Scientist: How does a small helical protein grip a surface of strands and loops where greasy side chains lie among charged and polar ones? The target is the beta-barrel domain-containing protein from Phytophthora, annotated as a retrovirus-related Pol polyprotein from transposon TNT 1-94-like.

Target sequence: MNVKAGNEFVFSATSSAQVHATTWLLDSGASCHMTDELADFVEYQELKSPISITVANGQQLPAKGRGSVRFALQSGQVIKLTDVLHVPQLDRKLVSVPALTARGVLVQFERDRATLIMAGETVGVIFRSGKLFAWSVKQLEHAQVAQVTGNSK

Starting minibinder, 81 residues: QDVEDLSPEEKKKFFQENRKIIIEEARKLVKKFKDKLSDKEFEGFEELYLIQLEIIAEYYNIKDLEKYKEEFRELYKELLQ

Here is the predicted structure of the unmutated complex.
Amino acid sequence: MNVKAGNEFVFSATSSAQVHATTWLLDSGASCHMTDELADFVEYQELKSPISITVANGQQLPAKGRGSVRFALQSGQVIKLTDVLHVPQLDRKLVSVPALTARGVLVQFERDRATLIMAGETVGVIFRSGKLFAWSVKQLEHAQVAQVTGNSK
Amino acid sequence: QDVEDLSPEEKKKFFQENRKIIIEEARKLVKKFKDKLSDKEFEGFEELYLIQLEIIAEYYNIKDLEKYKEEFRELYKELLQ
Repeated sequence: MNVKAGNEFVFSATSSAQVHATTWLLDSGASCHMTDELADFVEYQELKSPISITVANGQQLPAKGRGSVRFALQSGQVIKLTDVLHVPQLDRKLVSVPALTARGVLVQFERDRATLIMAGETVGVIFRSGKLFAWSVKQLEHAQVAQVTGNSK
Repeated sequence: QDVEDLSPEEKKKFFQENRKIIIEEARKLVKKFKDKLSDKEFEGFEELYLIQLEIIAEYYNIKDLEKYKEEFRELYKELLQ
């Protein structure tokens, strides 16, 4: 299970591409990233046969596909999560902490926030909601991702 | 561990500490990308910061959320000048 993270800035000079905030939960018990929404993926492949995913309450849900999702972070950096499972019946979107750390993302948990650190740089600050850490991100839909490029107006 | 064990004064203190982090992240973004992003792109990031503010305010049961949101919008507008 892998997270691909990059030091990329995505810009949209008044394009019609839709980007809006969504909320994903950090999950230290999930081995894979997951989303219920097919539209979240920038790359997607259906699984030949659905696989059964067991969620925290013991319920089993089918994963129908997998792919990649792109986030624009508060720092302006863009990261790409890979091997994200499409689980239509899931009522949440999950970012797997084990998958992040396996790719070298440091996750520092504190009382009321988690900080994501990549290559010595803070790339995200995630605030606590109840007992969970809720990551509000801008999801990029079908946008081309470029290296850090200024867009002067 | 349990936010319900915190006094109202402690809750407000911790909320303000996190609010300052949100503001500082916004300052860094604007400084890095001023004149490089469209107004619409900056509005998108503003929405993100306001959601973060809402999350931490709800966690600490802060009553004046709309006041803090208005203050953030004013600060953000000033940063973009």

Colleague: It has to bury nonpolar surface without stranding polar groups away from water. Every structure and binding effect here is computed, not measured. Each trial edits the binder and is compared with the best design so far.

Scientist: The first trial is S38T, at a binder loop serine with no lasting target contact. Which way, if any, does binding move?

Colleague: It stays put in the prediction. Thr38 finds no steady partner either, so the extra methyl probably has nothing to act on.

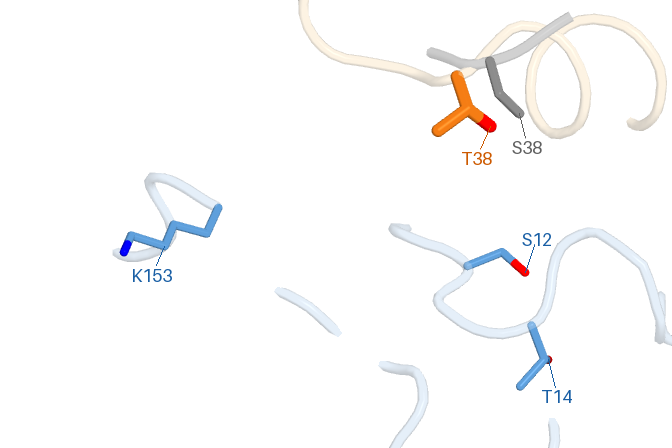
S38T near target Ser12, Thr14 and Lys153, with the old side chain gray, the new one orange and target residues blue. Only one of the repeated predictions is pictured each time, with dashes for its possible hydrogen bonds; only those that persist from model to model count as bonds in the text.

Scientist: Tyr59, in the binder's second helix, lies against target Asp112, Arg128 and Gly130. Does Y59K strengthen the hold?

Colleague: No, predicted binding gets far weaker, and no reliable pose emerges. A flexible lysine presumably cannot replace the ring's broad surface, even with an aspartate nearby.

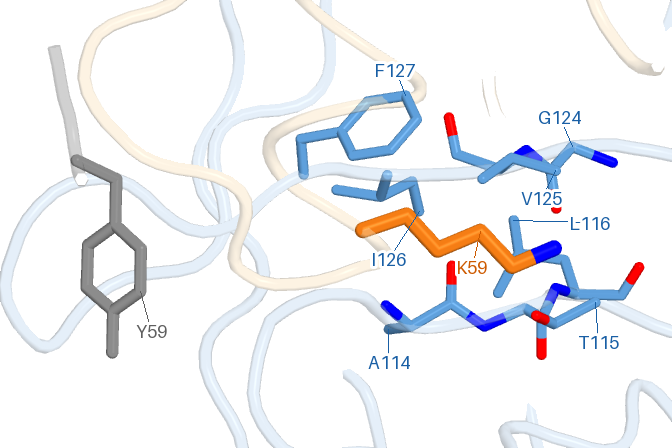
Y59K laid onto the earlier design's pose, with target Val125, Ile126 and Phe127.

Scientist: In that helix, Glu41 touches target Phe11, and Ile56 touches target Phe127. Does a variant with E41F and I56H bind more poorly?

Colleague: Yes, far more poorly by prediction, with no dependable placement. A polar histidine may suit Phe127 badly, but the edits cannot be separated.

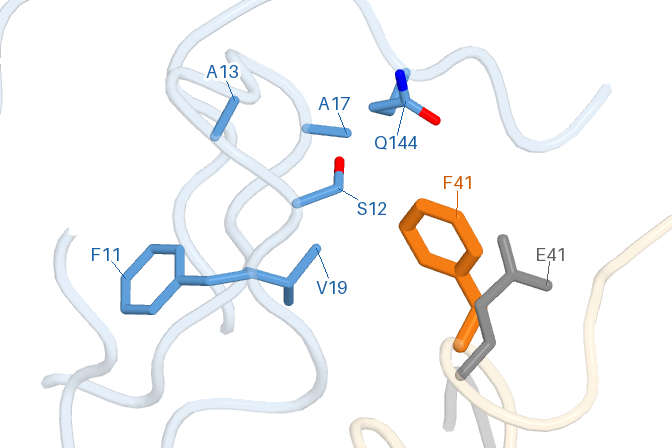
E41F with target Phe11, Val19 and Gln144.

Scientist: Phe33, in the binder's first helix, rests on target Phe9 and Gly76. Does F33N compromise recognition?

Colleague: No, predicted recognition is about the same. Asn33 hydrogen-bonds to the backbone of target Ser75, while binder Gln52 trades a bond to the target's Val125 backbone for one to Gln74. Gains and losses may cancel.

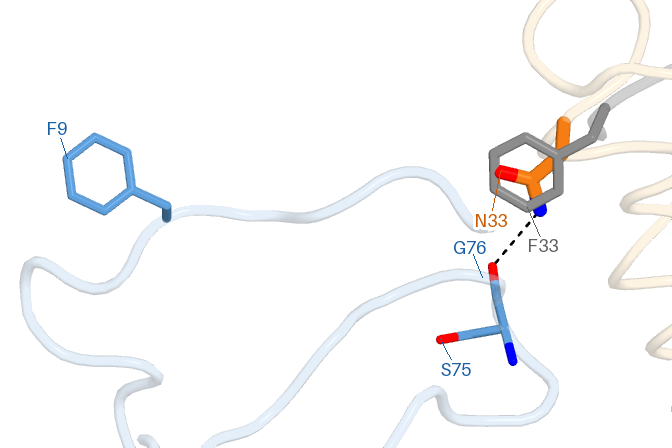
F33N with target Phe9, Ser75 and Gly76.

Scientist: Phe14, also in the first helix, leans on target Arg111. Say whether F14L raises binding.

Colleague: It doesn't; computed binding is flat. Leu14 only grazes Arg111, and binder Glu47 gains a salt bridge to target Lys138. The ring appears dispensable.

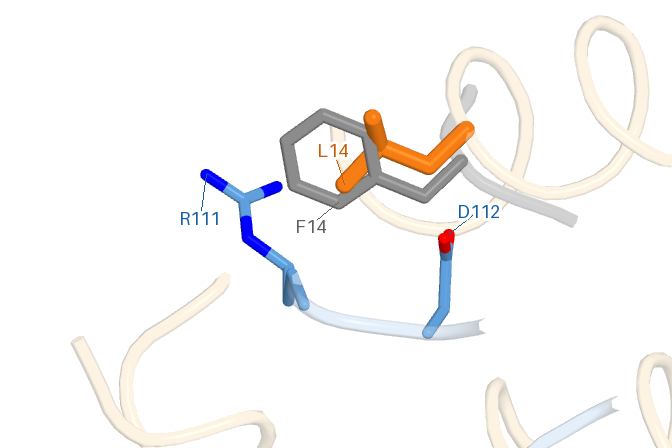
F14L with target Arg111 and Asp112.

Scientist: Gln1, at the binder's tip, has no regular partner. Would binding be better or worse after Q1R?

Colleague: Neither, it is predicted to be similar. Arg1 just brushes target Arg111, probably too lightly to matter. The starting sequence remains the best design so far.

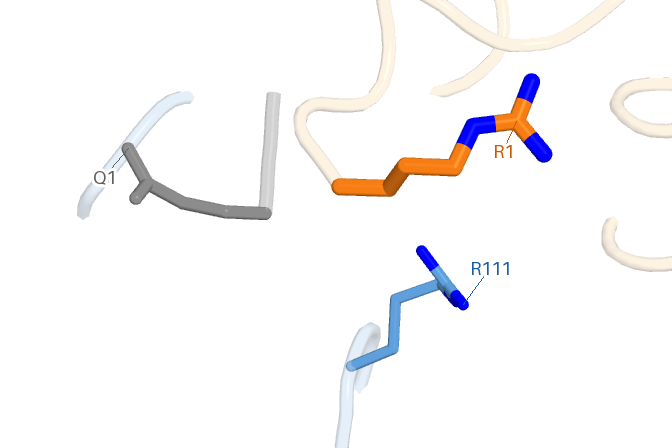
Q1R with target Arg111.

Scientist: Glu25, in the first helix, makes no steady contact. Leu48, in the second, touches target Gln74, Ser136, Val137 and Lys138. In what direction do E25F and L48M move binding?

Colleague: Upward, the prediction says, and both carry forward. Phe25 spreads over target Gln74, Ser75, Val123, Gly124 and Val125. Met48 trades target Lys138 for Leu73 and makes a backbone hydrogen bond to Ser136. Burying the valines under a ring plausibly helps, as may methionine's flexibility, but neither edit is tested alone.

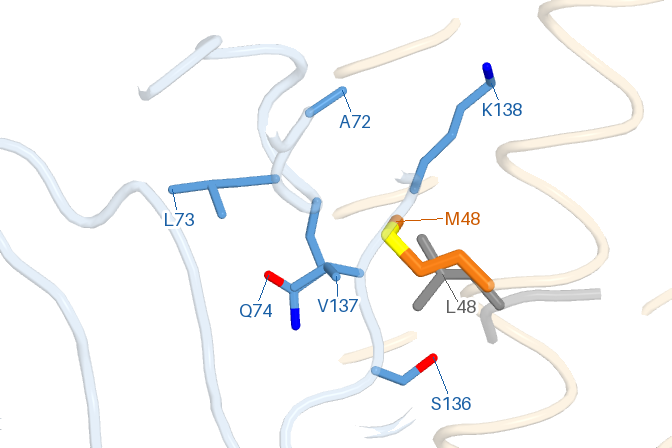
L48M with target Leu73, Gln74, Ser136, Val137 and Lys138.

Scientist: Binder Phe14 sits on target Arg111, and Tyr60, in the second helix, touches and hydrogen-bonds to target Asp112. Do F14W and Y60K strengthen the hold?

Colleague: No, modelled binding is far weaker. Trp14 hydrogen-bonds to Asp112 and Lys60 forms a salt bridge with it, yet the pose shifts and binder Asn18 loses its own bond to that aspartate. Crowding or the missing tyrosine ring could outweigh the new polar contacts.

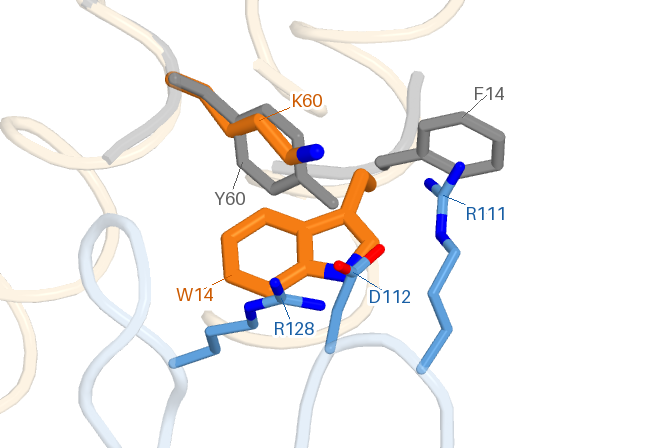
Y60K and F14W with target Arg111, Asp112 and Arg128.

Scientist: Gln52, in the second helix, now lies against target Gln74, Phe127 and Ser136. Does the Q52D variant bind more poorly than the best design so far?

Colleague: No, it is predicted to bind more strongly, so Asp52 is kept. It hydrogen-bonds to Gln74 and still touches Phe127. The shorter side chain may place its acceptor well. The bond alone is an incomplete explanation, since Gln52 also bonds to Gln74 in the F33N variant without a net gain.

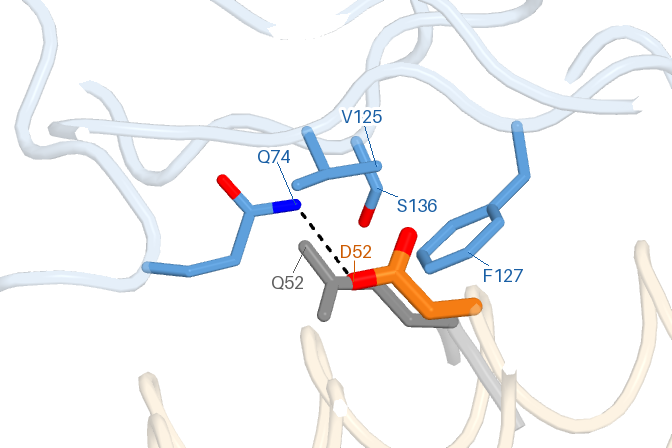
Q52D with target Gln74, Val125, Phe127 and Ser136.

Scientist: In the current model, binder Gln1 hydrogen-bonds to target Arg111. Does Q1P compromise recognition?

Colleague: No, computed recognition is essentially unaffected. Pro1 loses the bond and hardly meets Arg111. A bond at a chain end is probably worth little.

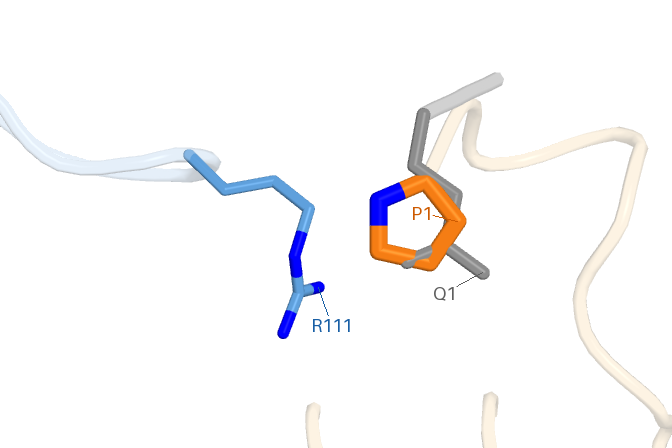
Q1P with target Arg111.

Scientist: Binder Phe25 covers the target patch around Val123 and Val125, while Ile51, in the second helix, skims target Ser136. Say whether F25E with I51K raises binding.

Colleague: It doesn't; it lowers predicted binding. Glu25 keeps only Val125, and Lys51 scarcely reaches target Thr23 and Ser136. Uncovering the patch is the likelier cause, though the lysine may contribute.

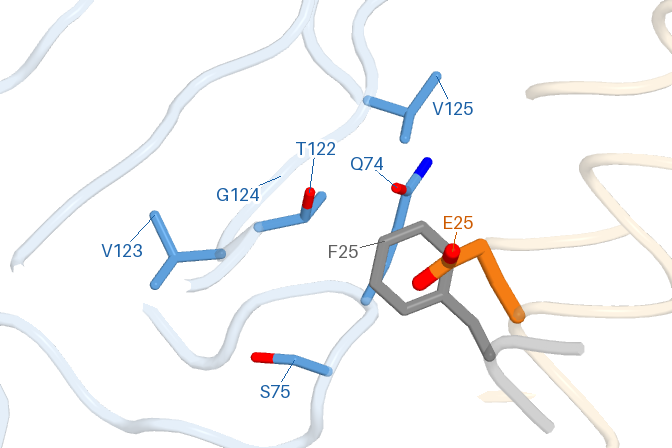
F25E with target Gln74, Ser75, Val123, Gly124 and Val125.

Scientist: Asn18, in the first helix, hydrogen-bonds to target Asp112 and Arg113 and touches Phe127. Is binding better or worse after N18S?

Colleague: Neither, it is expected to be similar. Ser18 keeps the Asp112 bond and the Phe127 contact, suggesting that the Arg113 bond adds little.

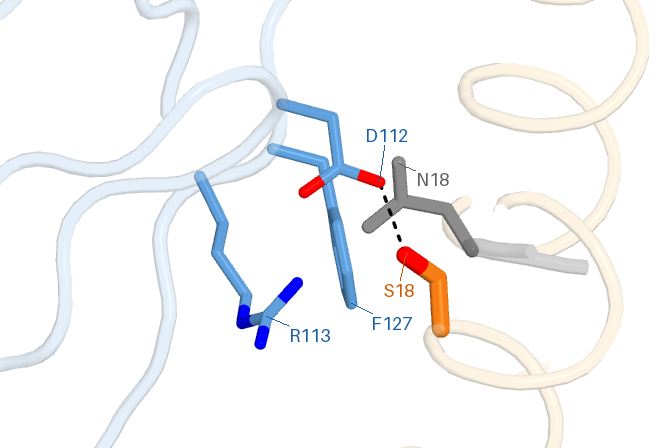
N18S with target Asp112, Arg113 and Phe127.

Scientist: Now N18V, at that same asparagine, comes with Y49Q. Tyr49, in the second helix, rests on target Gln74 and hydrogen-bonds to its backbone. Which way does binding go?

Colleague: Downward, in the model. Val18 touches target Asp112 and Phe127 without hydrogen bonds, and Gln49 nearly loses Gln74. The lost tyrosine could be responsible, or valine's short reach and poor fit to helices.

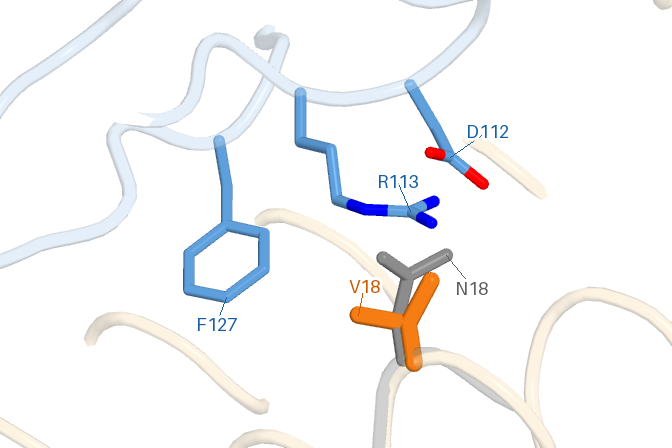
N18V with target Asp112, Arg113 and Phe127.

Scientist: Binder Asn18 and Ile21, a helical turn apart, both contact target Arg113. Do N18Q and I21E strengthen the hold?

Colleague: No, predicted binding weakens. Gln18 hydrogen-bonds to target Asp112, including its backbone, and Glu21 forms a salt bridge with Arg113. Those contacts don't explain the drop, though they may fail to repay the cost of shedding water.

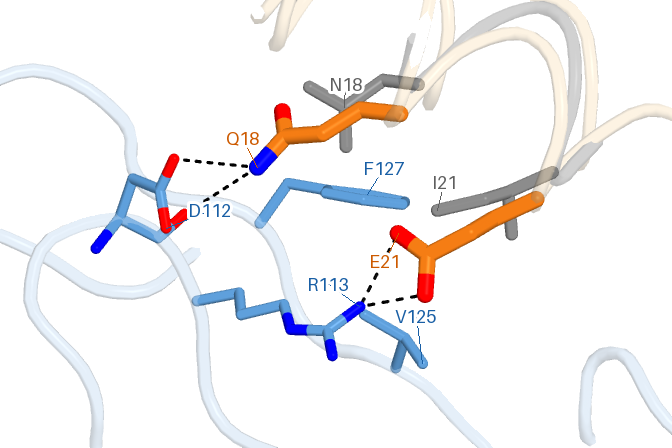
N18Q and I21E with target Asp112, Arg113, Val125 and Phe127.

Scientist: Binder Tyr49 bonds to the target's Gln74 backbone, and binder Tyr60 to target Asp112. Does a variant with Y49V and Y60F bind more poorly?

Colleague: Yes, much more poorly by prediction, and its pose is uncertain. Both hydroxyls go, along with the ring at 49. At least one tyrosine seems important, but this pair cannot say which.

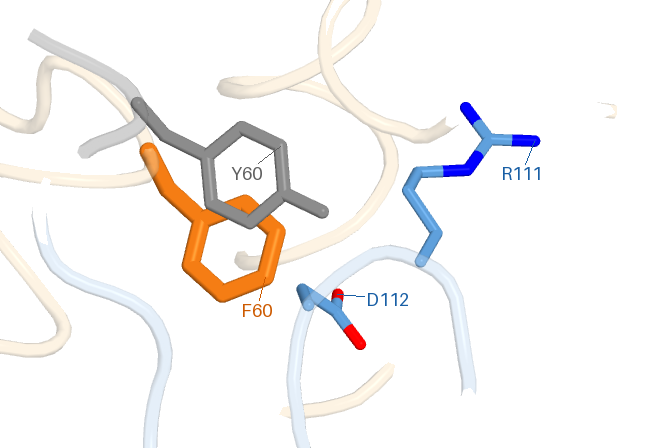
Y60F laid onto the earlier design's pose, with target Arg111 and Asp112.

Scientist: N18L replaces the binder asparagine that bonds to target Asp112 and Arg113 beside Phe127. Does it compromise recognition?

Colleague: No, predicted recognition improves, and this becomes the best design so far. Leu18 nestles against Asp112, Arg113 and Phe127 without hydrogen bonds. Leucine favors helices and can cover the ring and the arginine's carbon stem, which seems worth more than the polar bonds. Valine, in its paired trial, does not reach Arg113.

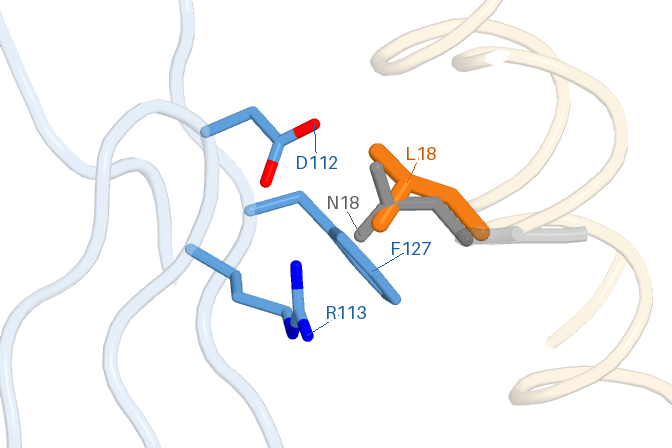
N18L with target Asp112, Arg113 and Phe127.

Scientist: Binder Ile56 touches target Phe127, and binder Tyr59 spans target Asp112, Arg128 and Gly130. Say whether I56L with Y59Q raises binding.

Colleague: It doesn't; computed binding falls. Leu56 keeps Phe127, while Gln59 swaps the ring's packing for a hydrogen bond to the Gly130 backbone. Binder Ile55 loses Phe127, and binder Tyr60 its bond to Asp112. Given Y59K, the missing ring is the likelier cause, perhaps because it also supports its neighbors.

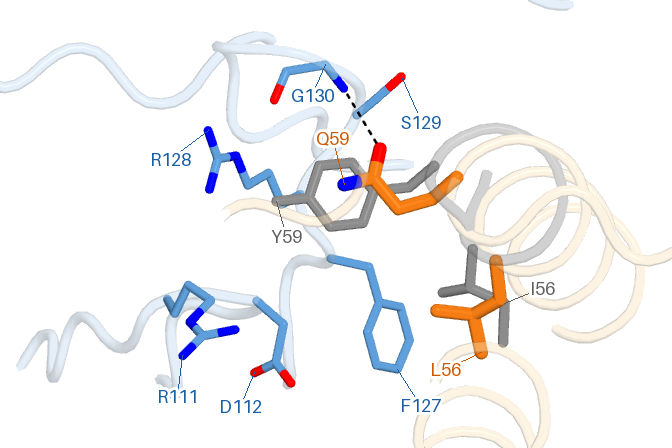
Y59Q and I56L with target Asp112, Phe127, Arg128 and Gly130.

Scientist: Binder Phe14 contacts target Arg111, and Glu54, in the second helix, hydrogen-bonds to target His20. Better or worse after F14K and E54D?

Colleague: Neither, the prediction is similar. Lys14 has no stable contact, and Asp54 merely grazes target Ser16. Both original contacts look peripheral.

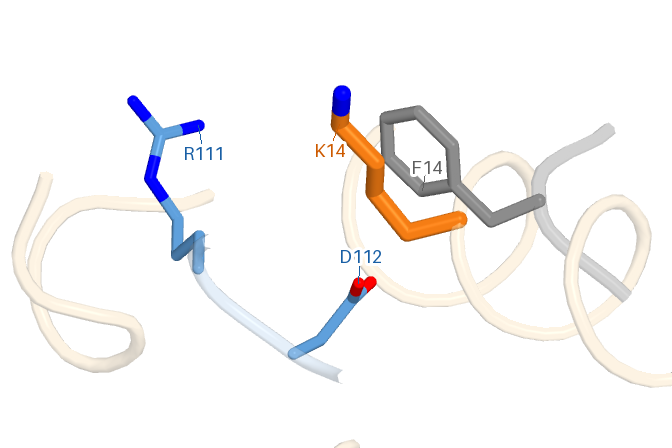
F14K with target Arg111 and Asp112.

Scientist: Binder Glu41 now touches target Gln144. In what direction, if any, does E41D move binding?

Colleague: No direction; predicted binding stays put. Asp41 forms a salt bridge with target Lys138, which may only offset the contact it gives up.

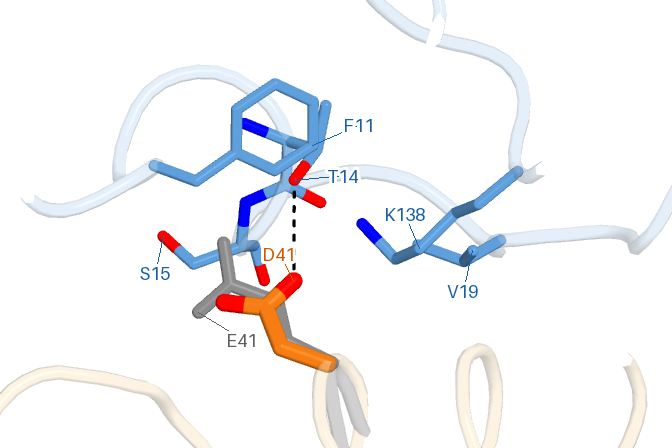
E41D with target Phe11, Val19 and Lys138, the old binder laid onto the new pose.

Scientist: Which design is best overall?

Colleague: The one with N18L, E25F, L48M and Q52D. It is predicted to bind far better than the start, with a confidently modelled interface.

Final sequence: QDVEDLSPEEKKKFFQELRKIIIEFARKLVKKFKDKLSDKEFEGFEEMYLIDLEIIAEYYNIKDLEKYKEEFRELYKELLQ

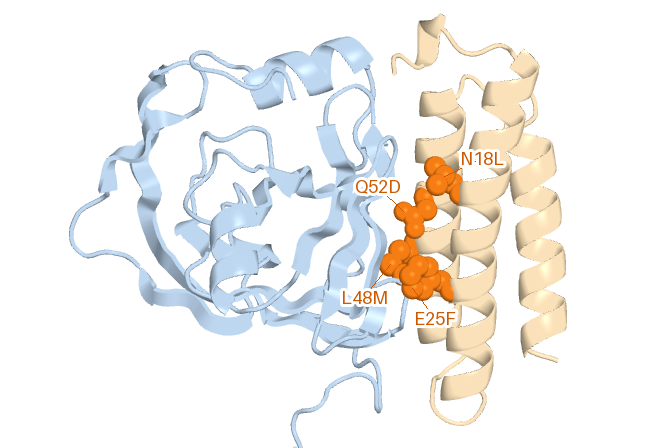
The final complex, target pale blue and binder pale orange, with side chains that differ from the start as orange spheres.

Scientist: So what does this target want from a binder?

Colleague: The predictions favor nonpolar cover around target Phe127, supplied by binder Leu18, Ile22, Ile55 and Ile56. They favor a ring at binder position 25 over target Val123 to Val125, together with Met48 against target Leu73 and Gln74. A short acceptor, binder Asp52, suits target Gln74.

Binder Tyr59 is best kept as a broad ring against target Asp112, Arg128 and Gly130. Binder Tyr49 and Tyr60, which combine packing with hydrogen bonds to target Gln74 and Asp112, also look worth keeping, though they are only changed in pairs. Binder positions 1, 14, 33, 38, 41 and 54 tolerate at least some substitutions.

The predictions argue against trading the packing at binder positions 21, 25, 49, 59 or 60 for charged or polar side chains, with the clearest evidence at 59. On this surface, a new salt bridge or hydrogen bond is not enough reason to give up a close fit.